# Editing a nanobody against a DUF771 domain-containing protein

The target is a DUF771 domain-containing protein from Bacillales, and the sequence used here may be a single domain of it. The site considered is largely helical and includes a short loop.

Target sequence: MQHLNVNLTIPIPEDSVLISKVELKELKKQELAGVYWNMKDLEQRIRRKSEWIKENILYPTQFRKVLDSENGGFVFYPKSKGQSWSFQASRMADFLDMHFNKIF

Starting nanobody (VHH): EVQLVESGGGLVQPGGSLTLSCAASGFTSDLRPDAWYRQAPGKKRELVAFILSDGFTNYMDSVKGRFTISRDNAKNSVYLQMNSLRAEDTAVYYCAALDRATMELSWGQGTLVTVSS

Structure prediction before any mutation:
Amino acid sequence: MQHLNVNLTIPIPEDSVLISKVELKELKKQELAGVYWNMKDLEQRIRRKSEWIKENILYPTQFRKVLDSENGGFVFYPKSKGQSWSFQASRMADFLDMHFNKIF
Amino acid sequence: EVQLVESGGGLVQPGGSLTLSCAASGFTSDLRPDAWYRQAPGKKRELVAFILSDGFTNYMDSVKGRFTISRDNAKNSVYLQMNSLRAEDTAVYYCAALDRATMELSWGQGTLVTVSS
């Protein structure tokens, strides 16, 4: 019985890198540092319209108590006309990951 | 498959303190519990406290100043220090963890906290 051992070198294109899925996720998380989302950004991230997001995530009392920046959270809830929603992107993404299945 | 084990529940007098703990096992060290919920008889399960990956914490209003969530990376555990306990804090307490490999949320079995004389 004979064996053939093969030693291969597989080149990675110059415009590409090889990283683990864990490393990729960490890099994507760092992209959100210092970023603030408006409602349109949040709609695009969740793939839901603002009415759904408000009724299921932002206005339920159990979430508002902890999300509202007036209660130490990371979401600015508009109080008057001319004010806009604002979300700390990194913390909002983390929160959605943590609670997404419970909201639905 | 992740297993979450809560402990530290029990009977305590009003004004007393308890420390709840939750440890994740059976998975890599990347999986950590990060939230506490509670459910009183006849009530819906409610979010009590959470801790985000950057260490940010927040709490429901009724427990702010009395409860503190913390994490111990070496033990893959999350804790809830409960001080100045009141009868209204009586509930089954659950920890929750996101399994980052499956993106599925897991729950512990719950630990009962009873605040009574």

A structure prediction model supplies every structure and binding outcome below, so none is measured. Residues are numbered sequentially along each chain, not by an antibody scheme.

## Trial 1: L31->Y

The starting binder has no reliable pose, so its L31, in CDR1, has no assignable contacts. The predicted outcome of L31->Y is a large improvement in binding, and the edit is carried forward. Y31 makes no consistent contact with the target, leaving the gain unexplained.

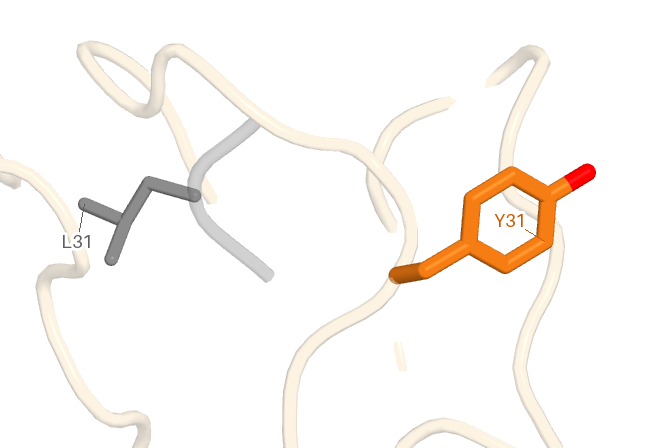
L31->Y, with the old binder overlaid on the new pose and no target residue near enough to draw; close-ups show old side chains gray, new ones orange and target residues blue. In every panel, a dashed line is a polar contact in that particular model; the text counts only contacts that most of the models share.

## Trial 2: A101->L

Binder A101, in CDR3, has no consistent target contact. The A101->L variant is predicted to be a far worse binder than the best design so far and is set aside. It cannot be placed reliably, and the contacts do not explain why.

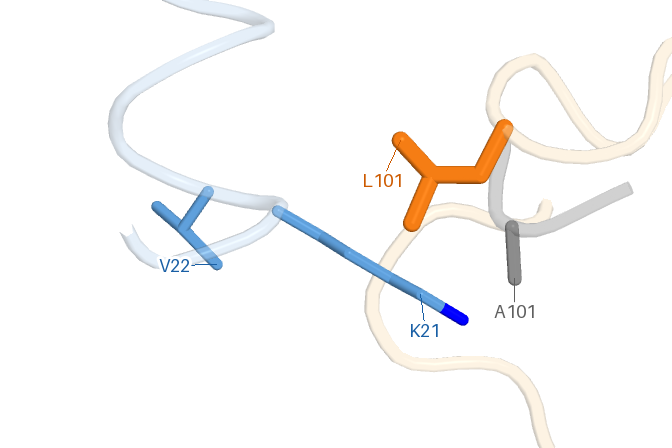
A101->L beside target K21 and V22.

## Trial 3: F56->D

Binder F56, in CDR2, rests against target G73, F74 and R91. If the binder takes on F56->D, its engagement is expected to be severely impaired. No dependable pose remains, probably because a small, charged aspartate cannot replace the ring's broad nonpolar surface.

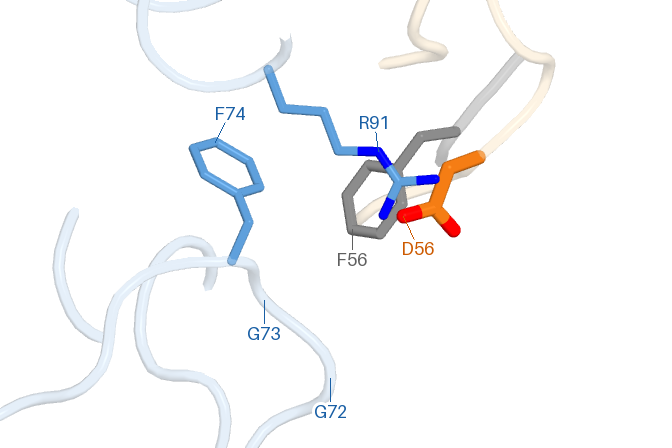
F56->D overlaid on the earlier pose, with target G72, G73, F74 and R91.

## Trial 4: R100->D + E104->H

In the binder's CDR3, R100 forms salt bridges with target D94 and D97, while E104 grazes target N101. What R100->D + E104->H does is sharply reduce predicted binding. H104 still grazes N101, D100 has no stable partner, and binder D34 replaces P33 against target M98. Charge reversal near the target's aspartates is the likely cause, although neither edit is tested alone.

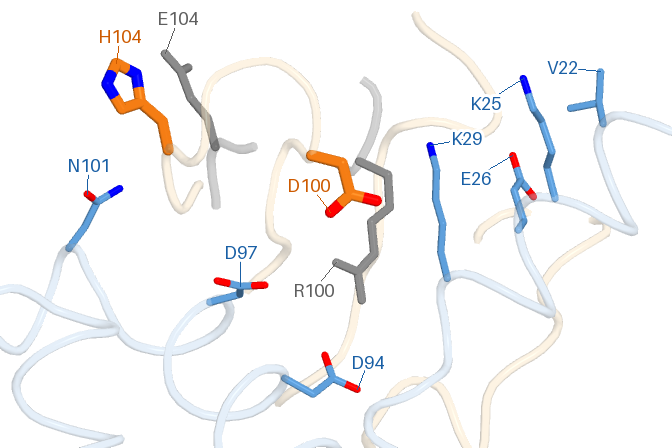
R100->D + E104->H with target residues including D94, D97 and N101.

## Trial 5: F56->S

F56->S puts serine in place of the binder ring that covers target G73, F74 and R91. The prediction flags a large possible loss of affinity. The pose becomes uncertain even with this neutral replacement, suggesting that lost packing matters regardless of charge.

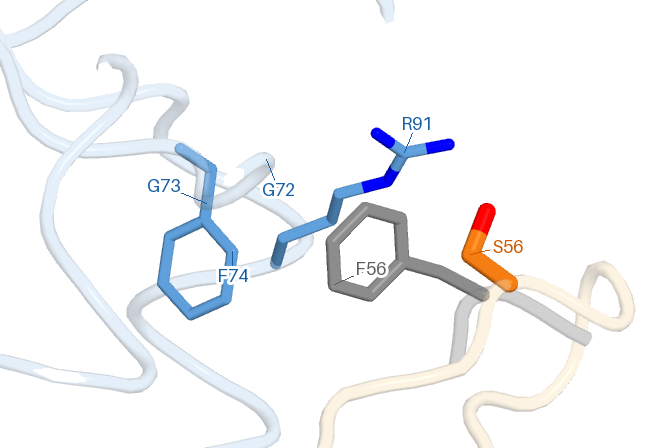
F56->S overlaid on the earlier pose, with target G72, G73, F74 and R91.

## Trial 6: T28->L + L52->G

Binder T28, in CDR1, has no stable contact, whereas L52, in CDR2, lies against target F74, R91 and D94. Computed affinity after T28->L + L52->G stands far below that of the best design so far. No reliable pose emerges. Removing the leucine side chain plausibly leaves a gap, but the edits' effects cannot be separated.

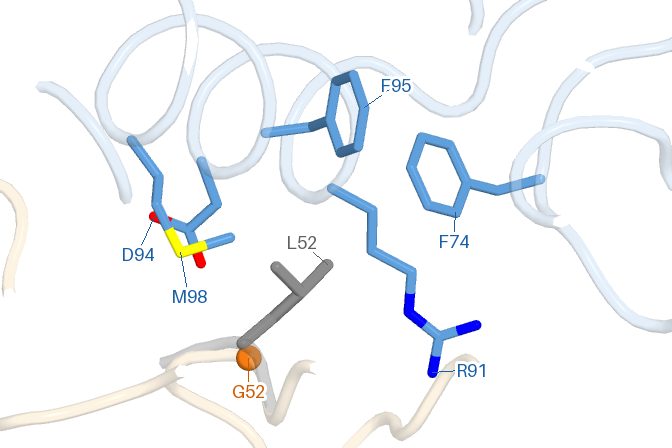
L52->G overlaid on the earlier pose, with target F74, R91, D94, F95 and M98.

## Trial 7: D34->I + L105->I

Binder D34, in CDR1, brushes target M98, and L105, in CDR3, sits against it. The predicted outcome of D34->I + L105->I is a decline in binding. Both isoleucines keep those contacts, I105 also reaches target N101, and binder L47 gains a backbone hydrogen bond to target Q62. However, binder R100 loses its salt bridge to target D94, and binder M103 leaves target D97. These losses may outweigh the gains.

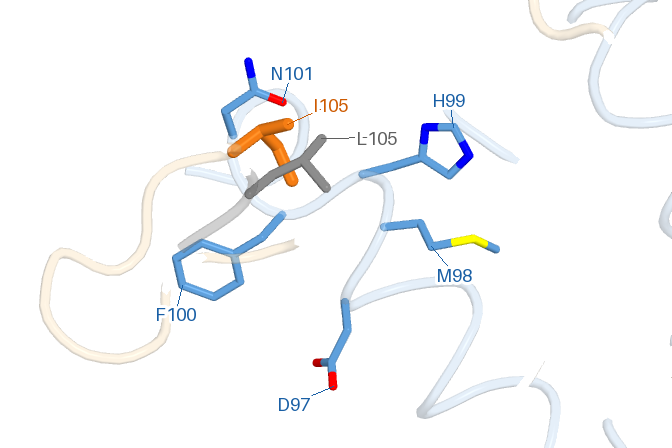
L105->I, with the old binder overlaid on the new pose, beside target D97 through N101.

## Trial 8: S53->N

Binder S53, in CDR2, makes backbone and side-chain hydrogen bonds to target D94. The S53->N variant is modelled as a far worse binder than the best design so far. Its placement is unresolved, perhaps because the longer amide cannot reproduce serine's close hydrogen-bonding geometry.

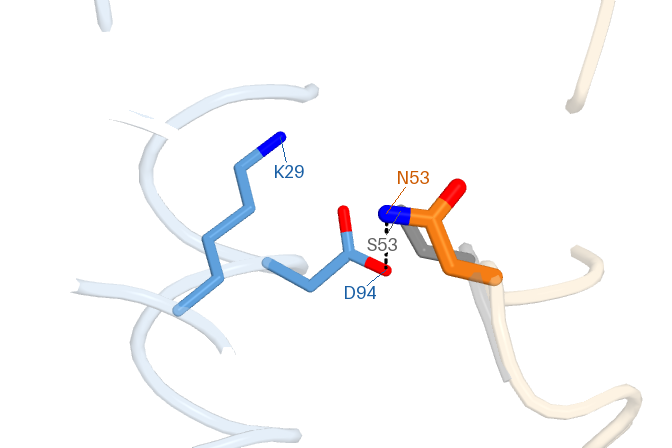
S53->N beside target K29 and D94.

## Trial 9: P33->V

Binder P33, in CDR1, leans on target M98. With P33->V, engagement is expected to be enhanced, and the edit joins the best design so far. V33 contacts both D94 and M98 of the target. Elsewhere, binder D30 gains a salt bridge to target K25, while binder Y31 and L98 settle against target K29 and M98, respectively. Releasing proline's backbone constraint may let the loop fit more closely while retaining a compact nonpolar side chain.

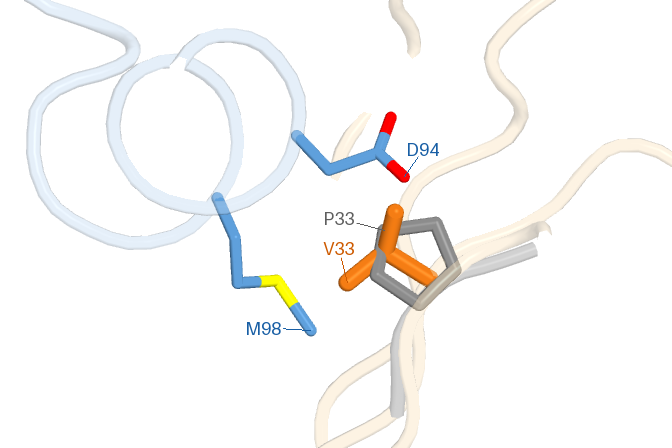
P33->V beside target D94 and M98.

## Trial 10: F56->N

Binder F56 still lies over target G73, F74 and R91. F56->N greatly reduces predicted binding and leaves no trustworthy pose. Aspartate, serine and asparagine all fare alike, which points to a need for a large hydrophobic or aromatic side chain.

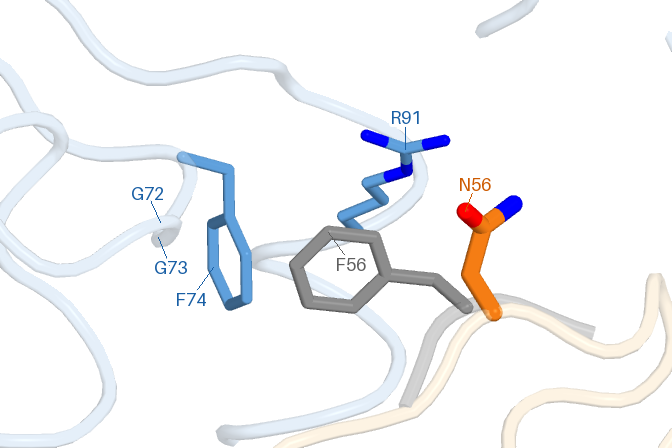
F56->N overlaid on the earlier pose, with target G72, G73, F74 and R91.

## Trial 11: D34->L + L52->Y

Binder D34 only skims target M98, while binder L52 fits against target F74, R91 and D94. D34->L + L52->Y is flagged for a large predicted loss of affinity. The binder has no settled placement. Tyrosine may crowd the space that leucine fills, though D34->L could also contribute.

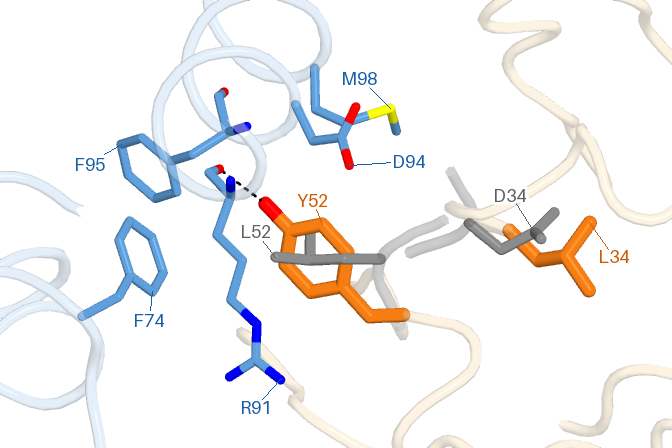
D34->L + L52->Y with target F74, R91, D94, F95 and M98.

## Trial 12: Y31->M + D54->E

Binder Y31 now lies along target K25, K28 and K29, and binder D54, in CDR2, forms a salt bridge with target R91. Modelled affinity after Y31->M + D54->E stands far below that of the best design so far. The pose is indeterminate. Loss of the ring, the extra length of glutamate, or both could be responsible.

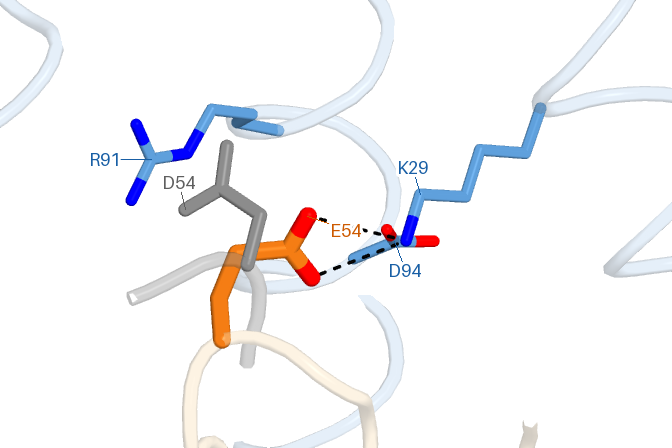
D54->E beside target K29, R91 and D94.

## Trial 13: R100->K + A101->L

Binder R100 pairs with target D94 and D97, also resting against the latter, and binder A101 now makes a backbone hydrogen bond to target K28. The predicted outcome of R100->K + A101->L is improved binding, and both edits are carried forward.

K100 keeps both salt bridges, while L101 nestles against target L24 and K25, plausibly adding hydrophobic contact. A101->L fares badly alone in trial 2, so its effect appears to depend on context. P33->V, R100->K or both may make room for it.

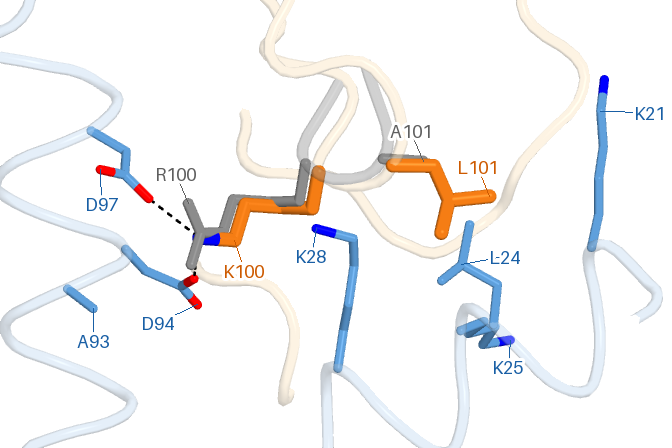
R100->K + A101->L with target residues including L24, K25, K28, D94 and D97.

## Trial 14: V33->K

Binder V33 sits against target D94 and M98. If the binder takes on V33->K, its engagement is expected to be greatly impaired. No reliable pose is found. Despite the nearby aspartate, a long, charged lysine probably fits poorly where compact valine or proline can sit.

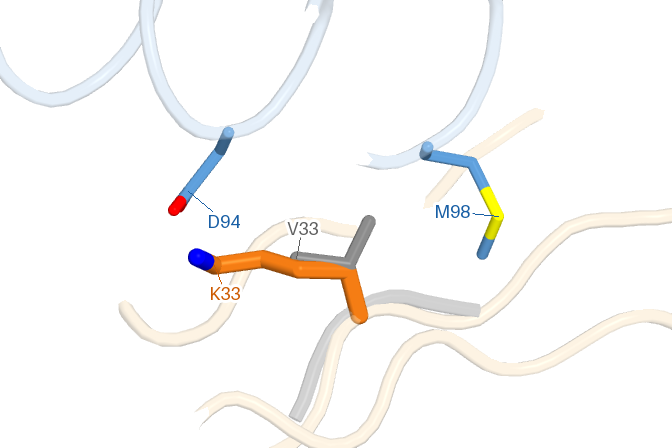
V33->K overlaid on the earlier pose, with target D94 and M98.

## Trial 15: L52->H

Binder L52 contacts target F74, R91 and D94. The L52->H variant is predicted to bind worse than the best design so far. H52 only brushes R91 and D94. Binder F50 shifts from target V66 and F74 to D94 and M98, and binder Y37 loses its packing against target H99. The polar ring seems to fill this space less well than leucine, disturbing neighboring contacts.

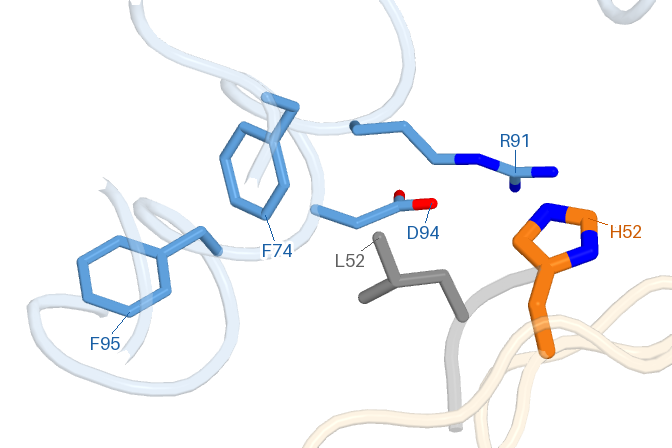
L52->H beside target F74, R91, D94 and F95.

## Trial 16: Y59->F

Binder Y59, in CDR2, makes glancing contact with target V66. Y59->F leaves predicted binding about as it was and is not adopted. F59 makes the same marginal contact, suggesting that the hydroxyl contributes little.

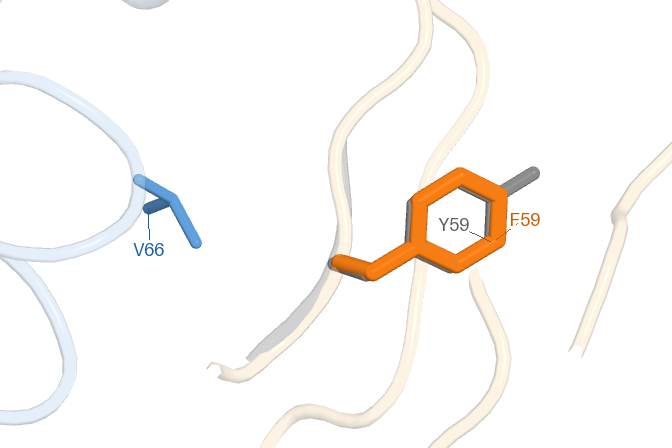
Y59->F beside target V66.

## Trial 17: Y31->D

Binder Y31 spans target K25, K28 and K29. For Y31->D, the prediction flags a possible affinity loss. D31 retains only the K25 contact, binder D30 loses its salt bridge to that lysine, and binder L101 leaves target L24 and K25. A ring lying along the lysines' hydrocarbon stems apparently serves better here than a complementary charge.

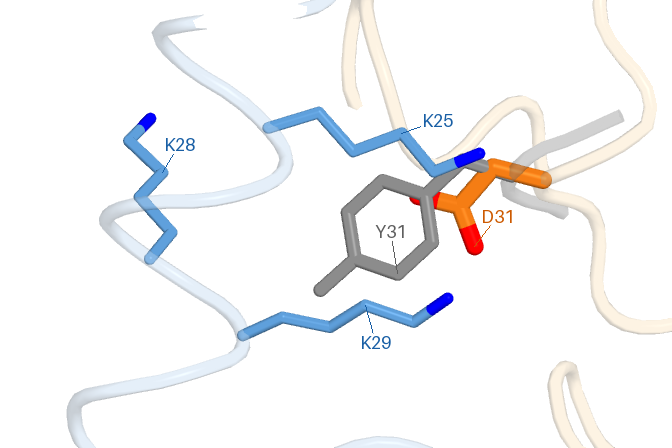
Y31->D beside target K25, K28 and K29.

## Trial 18: S53->W

Binder S53 holds target D94 through backbone and side-chain hydrogen bonds. Computed affinity after S53->W stands far below that of the best design so far. W53 keeps the backbone bond and reaches target K25 and K29, but the side-chain bond disappears and binder Y31 loses contact with K29. As with asparagine, the likely cost is losing a small, well-placed hydroxyl.

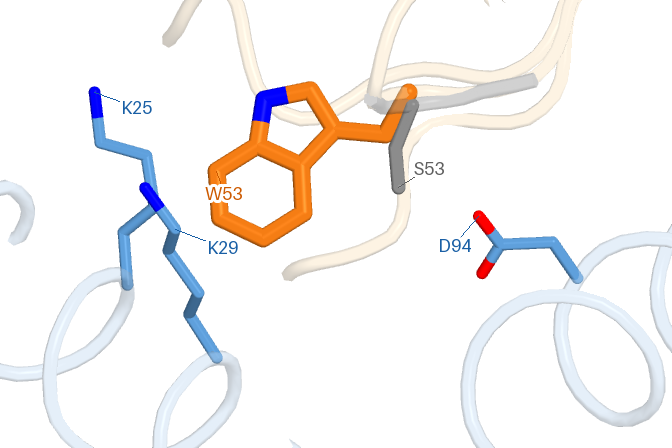
S53->W beside target K25, K29 and D94.

## The resulting design

The best design overall comes from trial 13 and carries L31->Y + P33->V + R100->K + A101->L. It is predicted to bind far better than the starting nanobody, with a confidently modelled interface.

Final sequence: EVQLVESGGGLVQPGGSLTLSCAASGFTSDYRVDAWYRQAPGKKRELVAFILSDGFTNYMDSVKGRFTISRDNAKNSVYLQMNSLRAEDTAVYYCAALDKLTMELSWGQGTLVTVSS

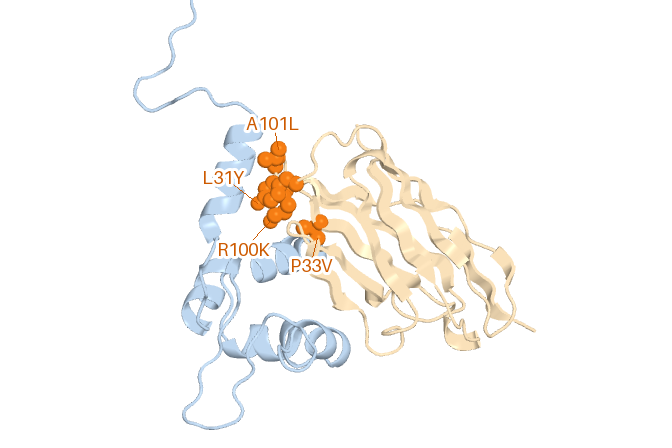
The final complex, with the target pale blue, the binder pale orange and side chains that differ from the start as orange spheres.

## What this target wants from a binder

The predictions favor keeping the CDR2 core intact: hydrophobic L52 and aromatic F56 against target F74 and R91, and small S53 hydrogen-bonded to target D94. Binder D54 adds a salt bridge to R91, although its contribution is not isolated.

In CDR1, they favor tyrosine at 31 along target K25, K28 and K29, and compact valine at 33 against target D94 and M98. In CDR3, they favor a positive charge at 100 facing target D94 and D97. Leucine at 101, against target L24 and K25, is favored in the presence of binder V33 and K100.

Other modelled contacts extend the interface, although none is tested alone. Binder L98 and L105 meet target M98, binder F50 meets target V66, F74 and F95, and framework Y37 and L47 meet target H99.

The predictions disfavor small polar residues at binder position 56, larger residues at 53, histidine at 52, lysine at 33, aspartate at 31 and probably an acid at 100. At 31 and 33, a charge opposite to the nearby target residues appears to be a poor substitute for close packing.